Designing an antibody Fv against a YdhG-like protein

The binder covered a patch of strands and flanking loops on a YdhG-like domain-containing protein from Bacteroidota, where exposed aromatic rings lay among charged and polar side chains. All structures and binding effects described here were computed, not measured.

Target: MQKTKPKDIDEYISGFPKNIQDHLQEIRNTVKNAAPDATEAIKYDMPTFMLSGNLVHFAAFKNHIGFYPVPRNSDEFKEELSDFKGEKSTVQFSFDKPLPLDLIDRIVRYQVKKNLGK

Starting design: VH: EVQLVESGGGLVQPGGSLRLSCAASGFTFDESYMNWVRQAPGKGLEWVGQIRNTAYGYTTHYAESVKGRFTISRDDSKNSLYLQMNSLKTEDTAVYYCARYFGFFDPFVAYWGQGTTVTVSS VL: DIVMTQTPLSLSVTPGQPASISCKSSQSLQDKYGENELNWVLQKPGQSPQRLIYEASKRDSGVPDRFSGSGSGTDFTLKISRVEAEDVGVYYCMQIYDPITFGQGTKLEIK

Modelled complex:
Amino acid sequence: MQKTKPKDIDEYISGFPKNIQDHLQEIRNTVKNAAPDATEAIKYDMPTFMLSGNLVHFAAFKNHIGFYPVPRNSDEFKEELSDFKGEKSTVQFSFDKPLPLDLIDRIVRYQVKKNLGK
Amino acid sequence: EVQLVESGGGLVQPGGSLRLSCAASGFTFDESYMNWVRQAPGKGLEWVGQIRNTAYGYTTHYAESVKGRFTISRDDSKNSLYLQMNSLKTEDTAVYYCARYFGFFDPFVAYWGQGTTVTVSS
Amino acid sequence: DIVMTQTPLSLSVTPGQPASISCKSSQSLQDKYGENELNWVLQKPGQSPQRLIYEASKRDSGVPDRFSGSGSGTDFTLKISRVEAEDVGVYYCMQIYDPITFGQGTKLEIK
């Protein structure tokens, strides 16, 4: 449970139990691999990757990881994302299931194109 | 469909107490920072306070004008936000809005309720 | 507290003409990553507030592209390229650092 605003993603992750830290590191590494030119940040109190502005955000909650944004309206992703709770452009990854790292990688690569291909 | 519905407003005497509720639906309430914002008659918007999510231990922050008198709480299992108002003053008279208002998510829409009216008068 | 100052406080515009609203903050709103944490909010008559612009220049989903935000640091501007009747209301700038503060509001009317 975070009590103060962390100054970087390392500090953010260190504030959680070990199993949650492992999940957060997996997501962080997946984002780094999919977006090697992105830089790390803490924005609005959560881990953020930046590439020509905000790229993706993620955070740990009581029973899930929240990941933002996701392209629920894209034909490529809409059926796959329909299996996950969330709002129109958000998704929750329950701790009860393995993290879908391949899906996360594909979502990040989609967001990279969106940020750069404008 | 997103809804934020405030309730519990009414007429109360100075020095009295009142508890406001906000029922949320249609969005991920447990991930959201939630705010109370008020608007006195004929005046502009004034932020009252914020409660953070479980990732930040539900920490609260308040405007100086209400600190020590107002307490924000939430119940994520009920998708509900609360404002306990104690030691009320006439200057607390306002329409009170609950809001999910974070300016950093492109895909996230900031949501505001329709408000509930609190009148503090003798 | 960061003081937010809007000018003008009232604006009367002929339909189809542009409008411009200024917002100045008592401290820089630029974060350490270069983004300006300034929002524009509209409250239409009889309605709850709604956000139009976040991070100084980014439009919320569903906001018409005739609305644009600009500026950095302490000086910000909201522009409406062609005012329509539905744009009537009070416009607030607000900043999201703790404690959150609003400008005084700018009432936009059609003449």

Numbering is sequential along each chain. Binder residues are marked VH or VL, and unmarked residues belong to the target.

Candidate 1 changed VH threonine 28 to arginine, VH glutamate 31 to tryptophan and VH phenylalanine 104 to tyrosine. The threonine had hydrogen-bonded to Glu87 and the glutamate to His64, Tyr68 and Gln92, while the phenylalanine lay against Tyr44 and Met46. Predicted affinity decreased sharply. VH Trp31 kept only the His64 bond, suggesting that bulk substituted poorly for a polar network, though the other edits may have contributed.

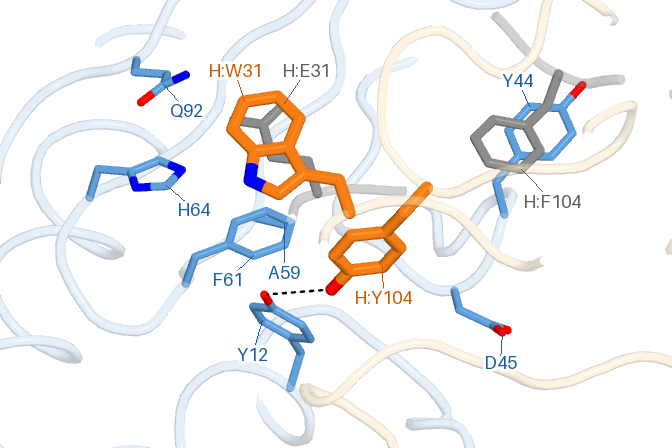
VH glutamate 31 to tryptophan and VH phenylalanine 104 to tyrosine near Tyr44, Phe61 and His64, with old side chains gray, new ones orange and target residues blue. Only one of the repeated predictions is pictured each time, with dashes for its possible hydrogen bonds; some don't hold up in repeat predictions, and the text doesn't count them.

Candidate 2 changed VH glycine 103 to methionine and VL aspartate 31 to arginine. The glycine had grazed Tyr44, and the aspartate had formed a salt bridge with Lys43. Predicted affinity was about unchanged, so the starting sequence remained the working design. The methionine found no lasting partner and the arginine sat near the like-charged Lys5; the contacts did not explain why this was tolerated.

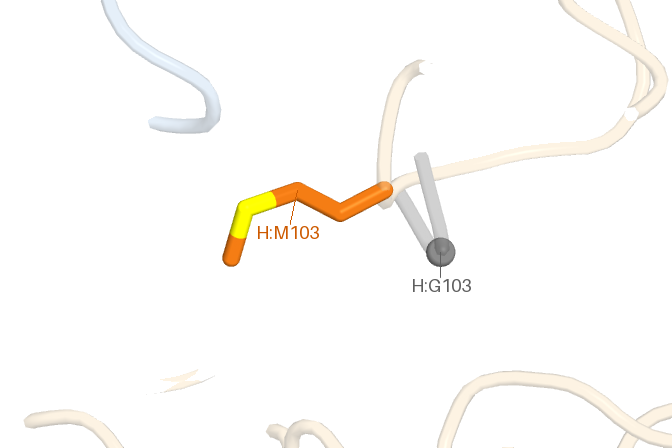
VH glycine 103 to methionine, with no target residue close enough to draw.

Candidate 3 changed VH alanine 55 to glycine and VL glutamate 35 to aspartate. The alanine had touched Phe61 and bonded backbone to backbone with Gln2; the glutamate had scarcely reached Lys43. The pair was predicted to stabilize the complex and entered the working design. The glycine kept the backbone bond, and VL Asp35 gained a Lys43 salt bridge as VL Glu37 lost one. The shorter acid may have met the lysine at a better angle.

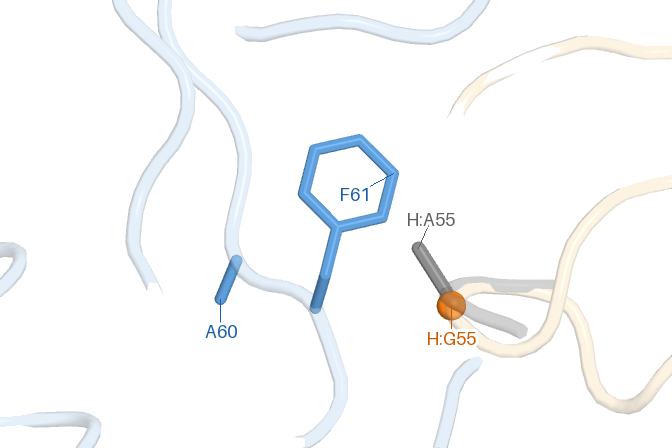
VH alanine 55 to glycine beside Ala60 and Phe61.

Candidate 4 combined VH threonine 28 to arginine, VH asparagine 53 to isoleucine and VH glycine 103 to methionine. The threonine had bonded to Glu87, the asparagine had rested on Phe61, and the glycine had no regular partner. It was predicted to bind more weakly. The binder shifted, and the arginine and isoleucine only skimmed the target, so the lost Glu87 bonds were a plausible cause.

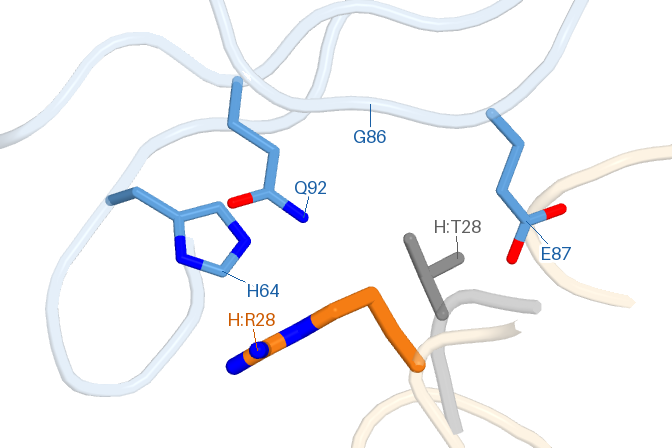
VH threonine 28 to arginine near His64, Glu87 and Gln92.

Candidate 5 changed VH asparagine 53 to isoleucine at Phe61, the unengaged VH glycine 103 to tyrosine, and VL tyrosine 33 to tryptophan, whose original ring had covered Ala41 and Lys43 and bonded to the Ile42 backbone. These edits were expected to hurt greatly. The tryptophan reached Met50 but lost that bond with no polar replacement, and VH Thr54 left Phe61. Both losses may have mattered.

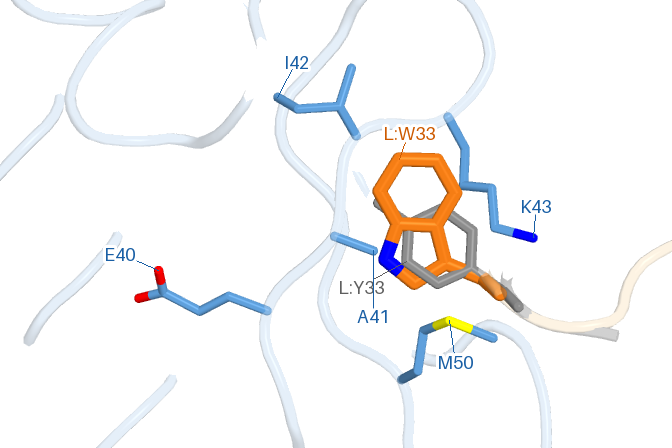
VL tyrosine 33 to tryptophan beside Ala41, Ile42, Lys43 and Met50.

Candidate 6 changed VH phenylalanine 27 to asparagine, VH glutamate 31 to glutamine and VL lysine 32 to valine. The glutamate had held its polar network, while the phenylalanine and lysine brushed Glu87 and Lys7, respectively. By the model, it was less likely to bind. Despite new bonds from VH Asn27, VH Gln31 lost Tyr68, hinting that this site preferred a carboxylate to an amide.

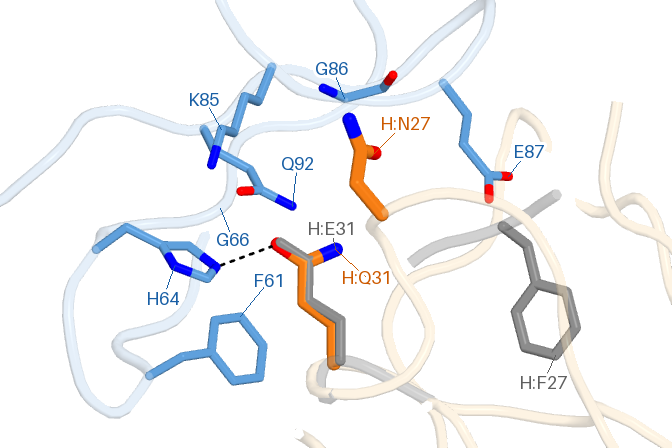
VH glutamate 31 to glutamine and VH phenylalanine 27 to asparagine near His64, Gly86 and Gln92.

Candidate 7 changed VH threonine 54 to tyrosine, VH glycine 55 to arginine and VH tyrosine 56 to phenylalanine. The threonine had touched Phe61 and Lys62, the glycine had bonded to Gln2, and the tyrosine to the Asp45 backbone. Predicted affinity decreased. The arginine reached Phe16, but both new rings made only glancing contact. The missing hydroxyl had probably helped anchor this loop.

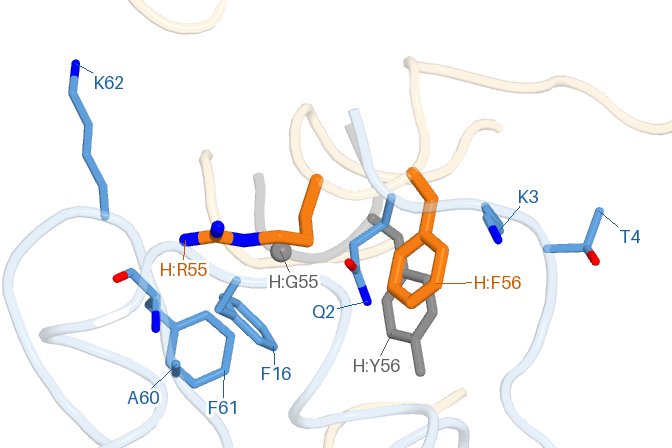
VH tyrosine 56 to phenylalanine and VH glycine 55 to arginine near Gln2, Phe16 and Phe61.

Candidate 8 changed VH phenylalanine 105 to proline and VH proline 107 to leucine. The phenylalanine had covered Tyr68 and Pro69, whereas the proline lacked a stable contact. It was predicted to bind more tightly and became the working design. VH Leu107 took over Tyr68 and Pro69 while VH Pro105 settled on Tyr44, so the loop probably fitted both nonpolar patches better.

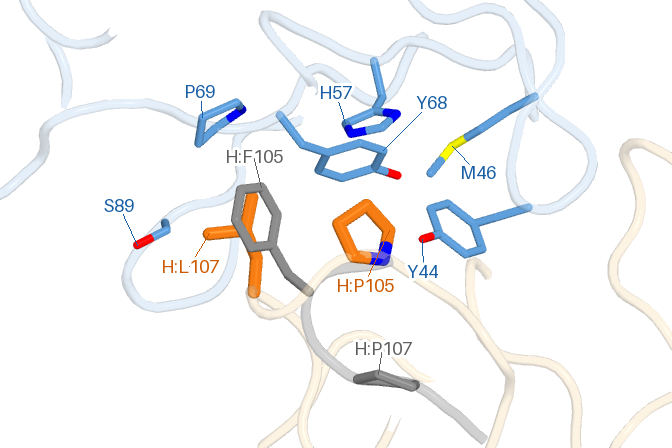
VH proline 107 to leucine and VH phenylalanine 105 to proline near Tyr44, Tyr68 and Pro69, with the old binder overlaid on the new pose.

Candidate 9 changed VH tyrosine 56 to lysine, VL tyrosine 33 to valine and VL glutamate 37 to tryptophan. The tyrosines had bonded to the backbones of Asp45 and Ile42, respectively, and the glutamate had grazed Tyr44. The set was predicted to destabilize the complex. The binder moved, and the tryptophan's packing against Tyr44 apparently could not repay the loss of both bonds.

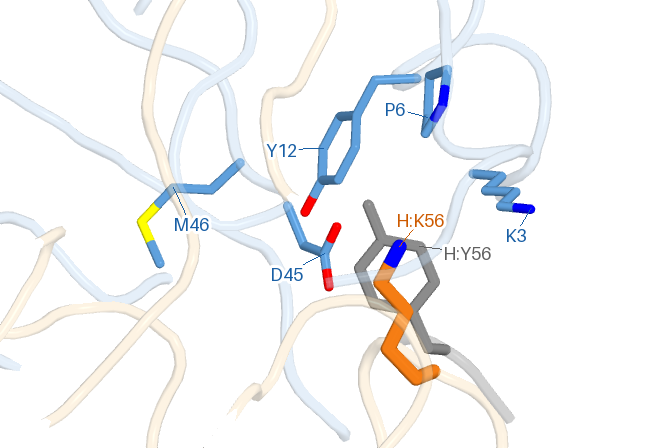
VH tyrosine 56 to lysine near Pro6, Tyr12 and Asp45.

Candidate 10 changed VH glutamate 31 to tyrosine, VH glycine 103 to glutamate and VL aspartate 35 to threonine. The originals had supplied, in order, the polar network, a faint Tyr44 contact and a Lys43 salt bridge. It was predicted to bind far more weakly. VH Tyr31 lay on Phe61 and His64 without hydrogen bonds, and VL Thr35 offered Lys43 only a neutral bond. Losing either acid could have been costly.

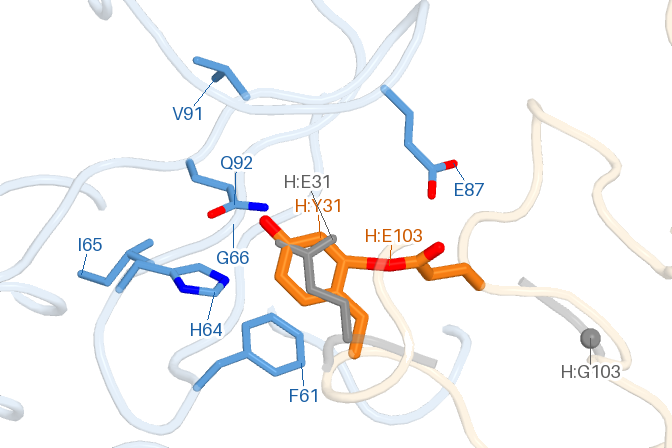
VH glutamate 31 to tyrosine and VH glycine 103 to glutamate, with Phe61, His64 and Gln92.

Candidate 11 changed VH glutamate 31 to proline, VH tyrosine 33 to leucine and VL glutamate 55 to arginine. The first had held the same network, the second had bonded to Asp45, and the third to Tyr44. Predicted affinity decreased steeply. None of the replacements kept those hydrogen bonds, which likely outweighed a salt bridge gained between VH Arg52 and Asp45.

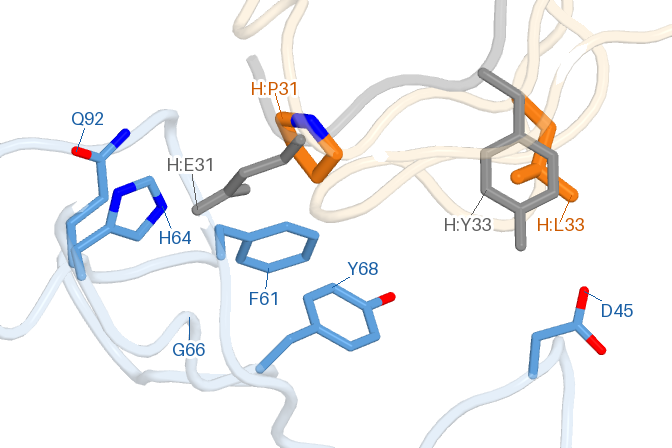
VH glutamate 31 to proline and VH tyrosine 33 to leucine near Asp45, Phe61 and Tyr68.

Candidate 12 changed VH arginine 100 to alanine, VH phenylalanine 108 to tyrosine and VL aspartate 31 to phenylalanine. These had respectively paired with Glu87, rested on Thr90 and brushed Lys43. The edits were expected to hurt. VL Phe31 lay against Lys5 and Lys43, but both VH positions disengaged, probably loosening the hold on the Glu87 loop.

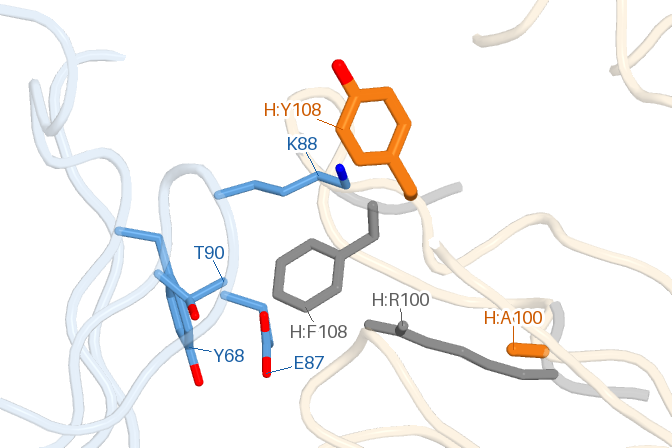
VH phenylalanine 108 to tyrosine and VH arginine 100 to alanine near Tyr68, Glu87 and Thr90.

Candidate 13 changed VH asparagine 53 to histidine, VL tyrosine 33 to aspartate and VL glutamate 37 to tyrosine. The asparagine had touched Phe61, the tyrosine had spanned Ala41 to Lys43, and the glutamate had hardly met Tyr44. By the model it was more likely to bind, and all three edits were kept. The histidine retained Phe61, VL Tyr37 leaned on Tyr44, and VL Asp33 and VL Asp31 formed salt bridges with Lys43. Charge pairing plausibly more than replaced the old ring's contacts.

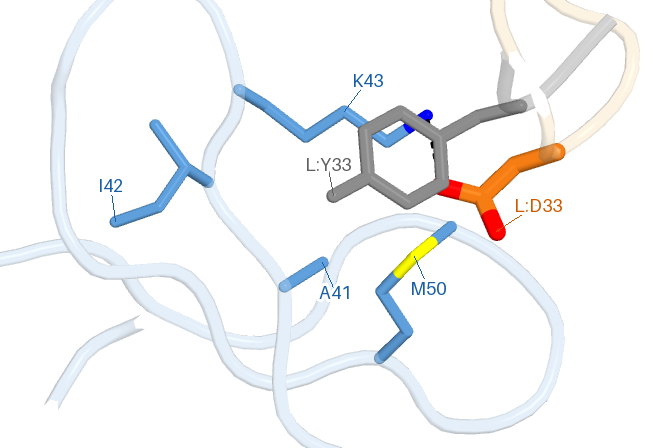
VL tyrosine 33 to aspartate beside Lys43 and Met50.

Candidate 14 changed VH phenylalanine 27 to arginine and VH tyrosine 33 to asparagine. The phenylalanine had skimmed Glu87, and the tyrosine had packed against and bonded to Asp45. Predicted affinity decreased. The arginine's backbone bonded to Gln92, but the asparagine seemed too short to hold Asp45.

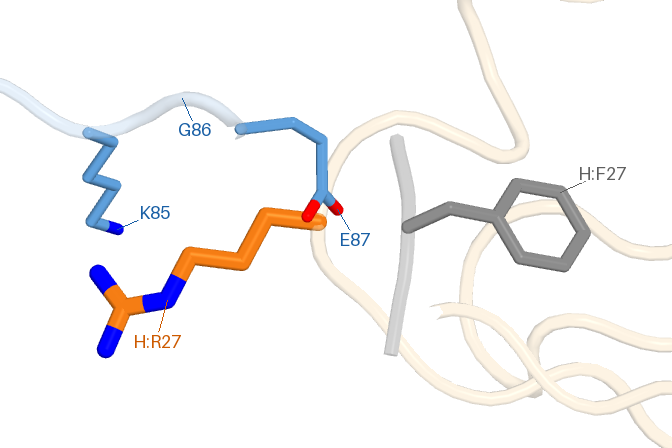
VH phenylalanine 27 to arginine near Lys85, Gly86 and Glu87, with the old binder overlaid on the new pose.

Candidate 15 changed VH threonine 54 to serine, VH phenylalanine 104 to proline and VL proline 99 to leucine. The threonine had touched Phe61 and Lys62, the phenylalanine Lys43, Tyr44, Met46 and His57, and the proline nothing consistently. The edits were expected to help and joined the working design. The serine bonded to the Lys62 backbone, VH Pro104 kept all but the Lys43 contact, and the leucine stayed unengaged. The new bond or a stiffer loop may have been responsible.

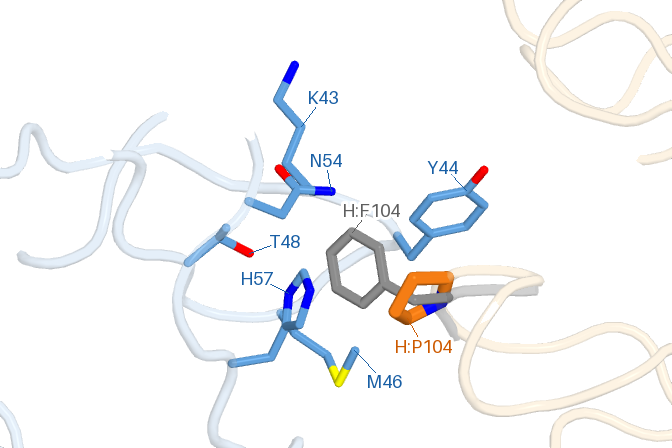
VH phenylalanine 104 to proline beside Tyr44, Met46 and His57.

Candidate 16 changed VH phenylalanine 27 to alanine, VL lysine 32 to serine and VL isoleucine 96 to leucine. These had only brushed Glu87, Lys7 and Tyr44, respectively. Predicted affinity held roughly steady, and the edits were not kept. The alanine's backbone bonded to Glu87 and Gln92 while VH Asp30 lost its Gln92 bond, perhaps an even trade.

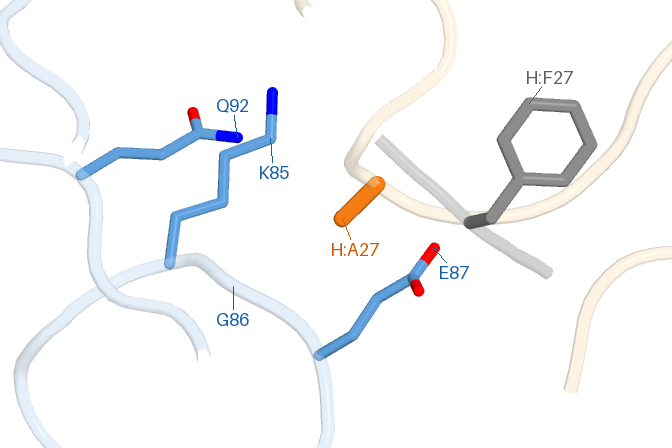
VH phenylalanine 27 to alanine near Gly86, Glu87 and Gln92, with the old binder overlaid on the new pose.

The best design was candidate 15, which also carried the edits of candidates 3, 8 and 13. Its interface was modelled confidently, and it was predicted to bind far more tightly than the start.

Final design: VH: EVQLVESGGGLVQPGGSLRLSCAASGFTFDESYMNWVRQAPGKGLEWVGQIRHSGYGYTTHYAESVKGRFTISRDDSKNSLYLQMNSLKTEDTAVYYCARYFGPPDLFVAYWGQGTTVTVSS VL: DIVMTQTPLSLSVTPGQPASISCKSSQSLQDKDGDNYLNWVLQKPGQSPQRLIYEASKRDSGVPDRFSGSGSGTDFTLKISRVEAEDVGVYYCMQIYDLITFGQGTKLEIK

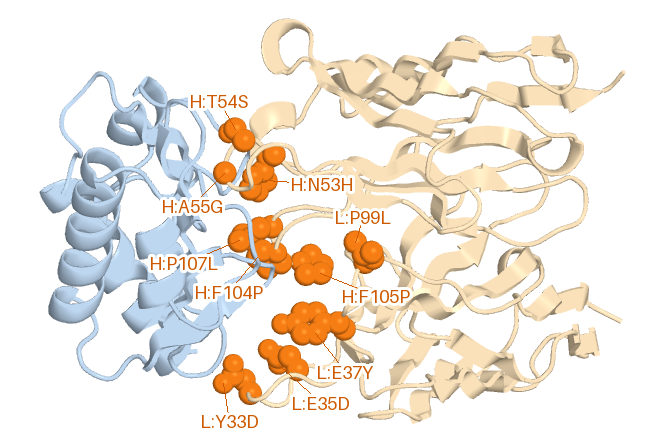
The final complex, with the target pale blue, the binder pale orange and side chains that differ from the start as orange spheres.

Because edits always came in groups, preferences at single positions remained inferences. The predictions favored aspartates at VL 31, 33 and 35 around Lys43, with VL Tyr37 and VL Glu55 meeting Tyr44. They favored compact nonpolar rings, VH Pro104 and VH Pro105, over the Tyr44 patch, and hydrophobic VH Leu107 and VH Phe108 against Tyr68. The polar anchors were VH Glu31 for His64, Tyr68 and Gln92, VH Thr28 and VH Arg100 for Glu87, VH Tyr33 and VH Tyr56 for Asp45, and VH Ser54 for Lys62. The predictions gave no support to enlarging VH Gly103, and they disfavored trading anchors, above all VH Glu31, for side chains unable to keep the same bonds.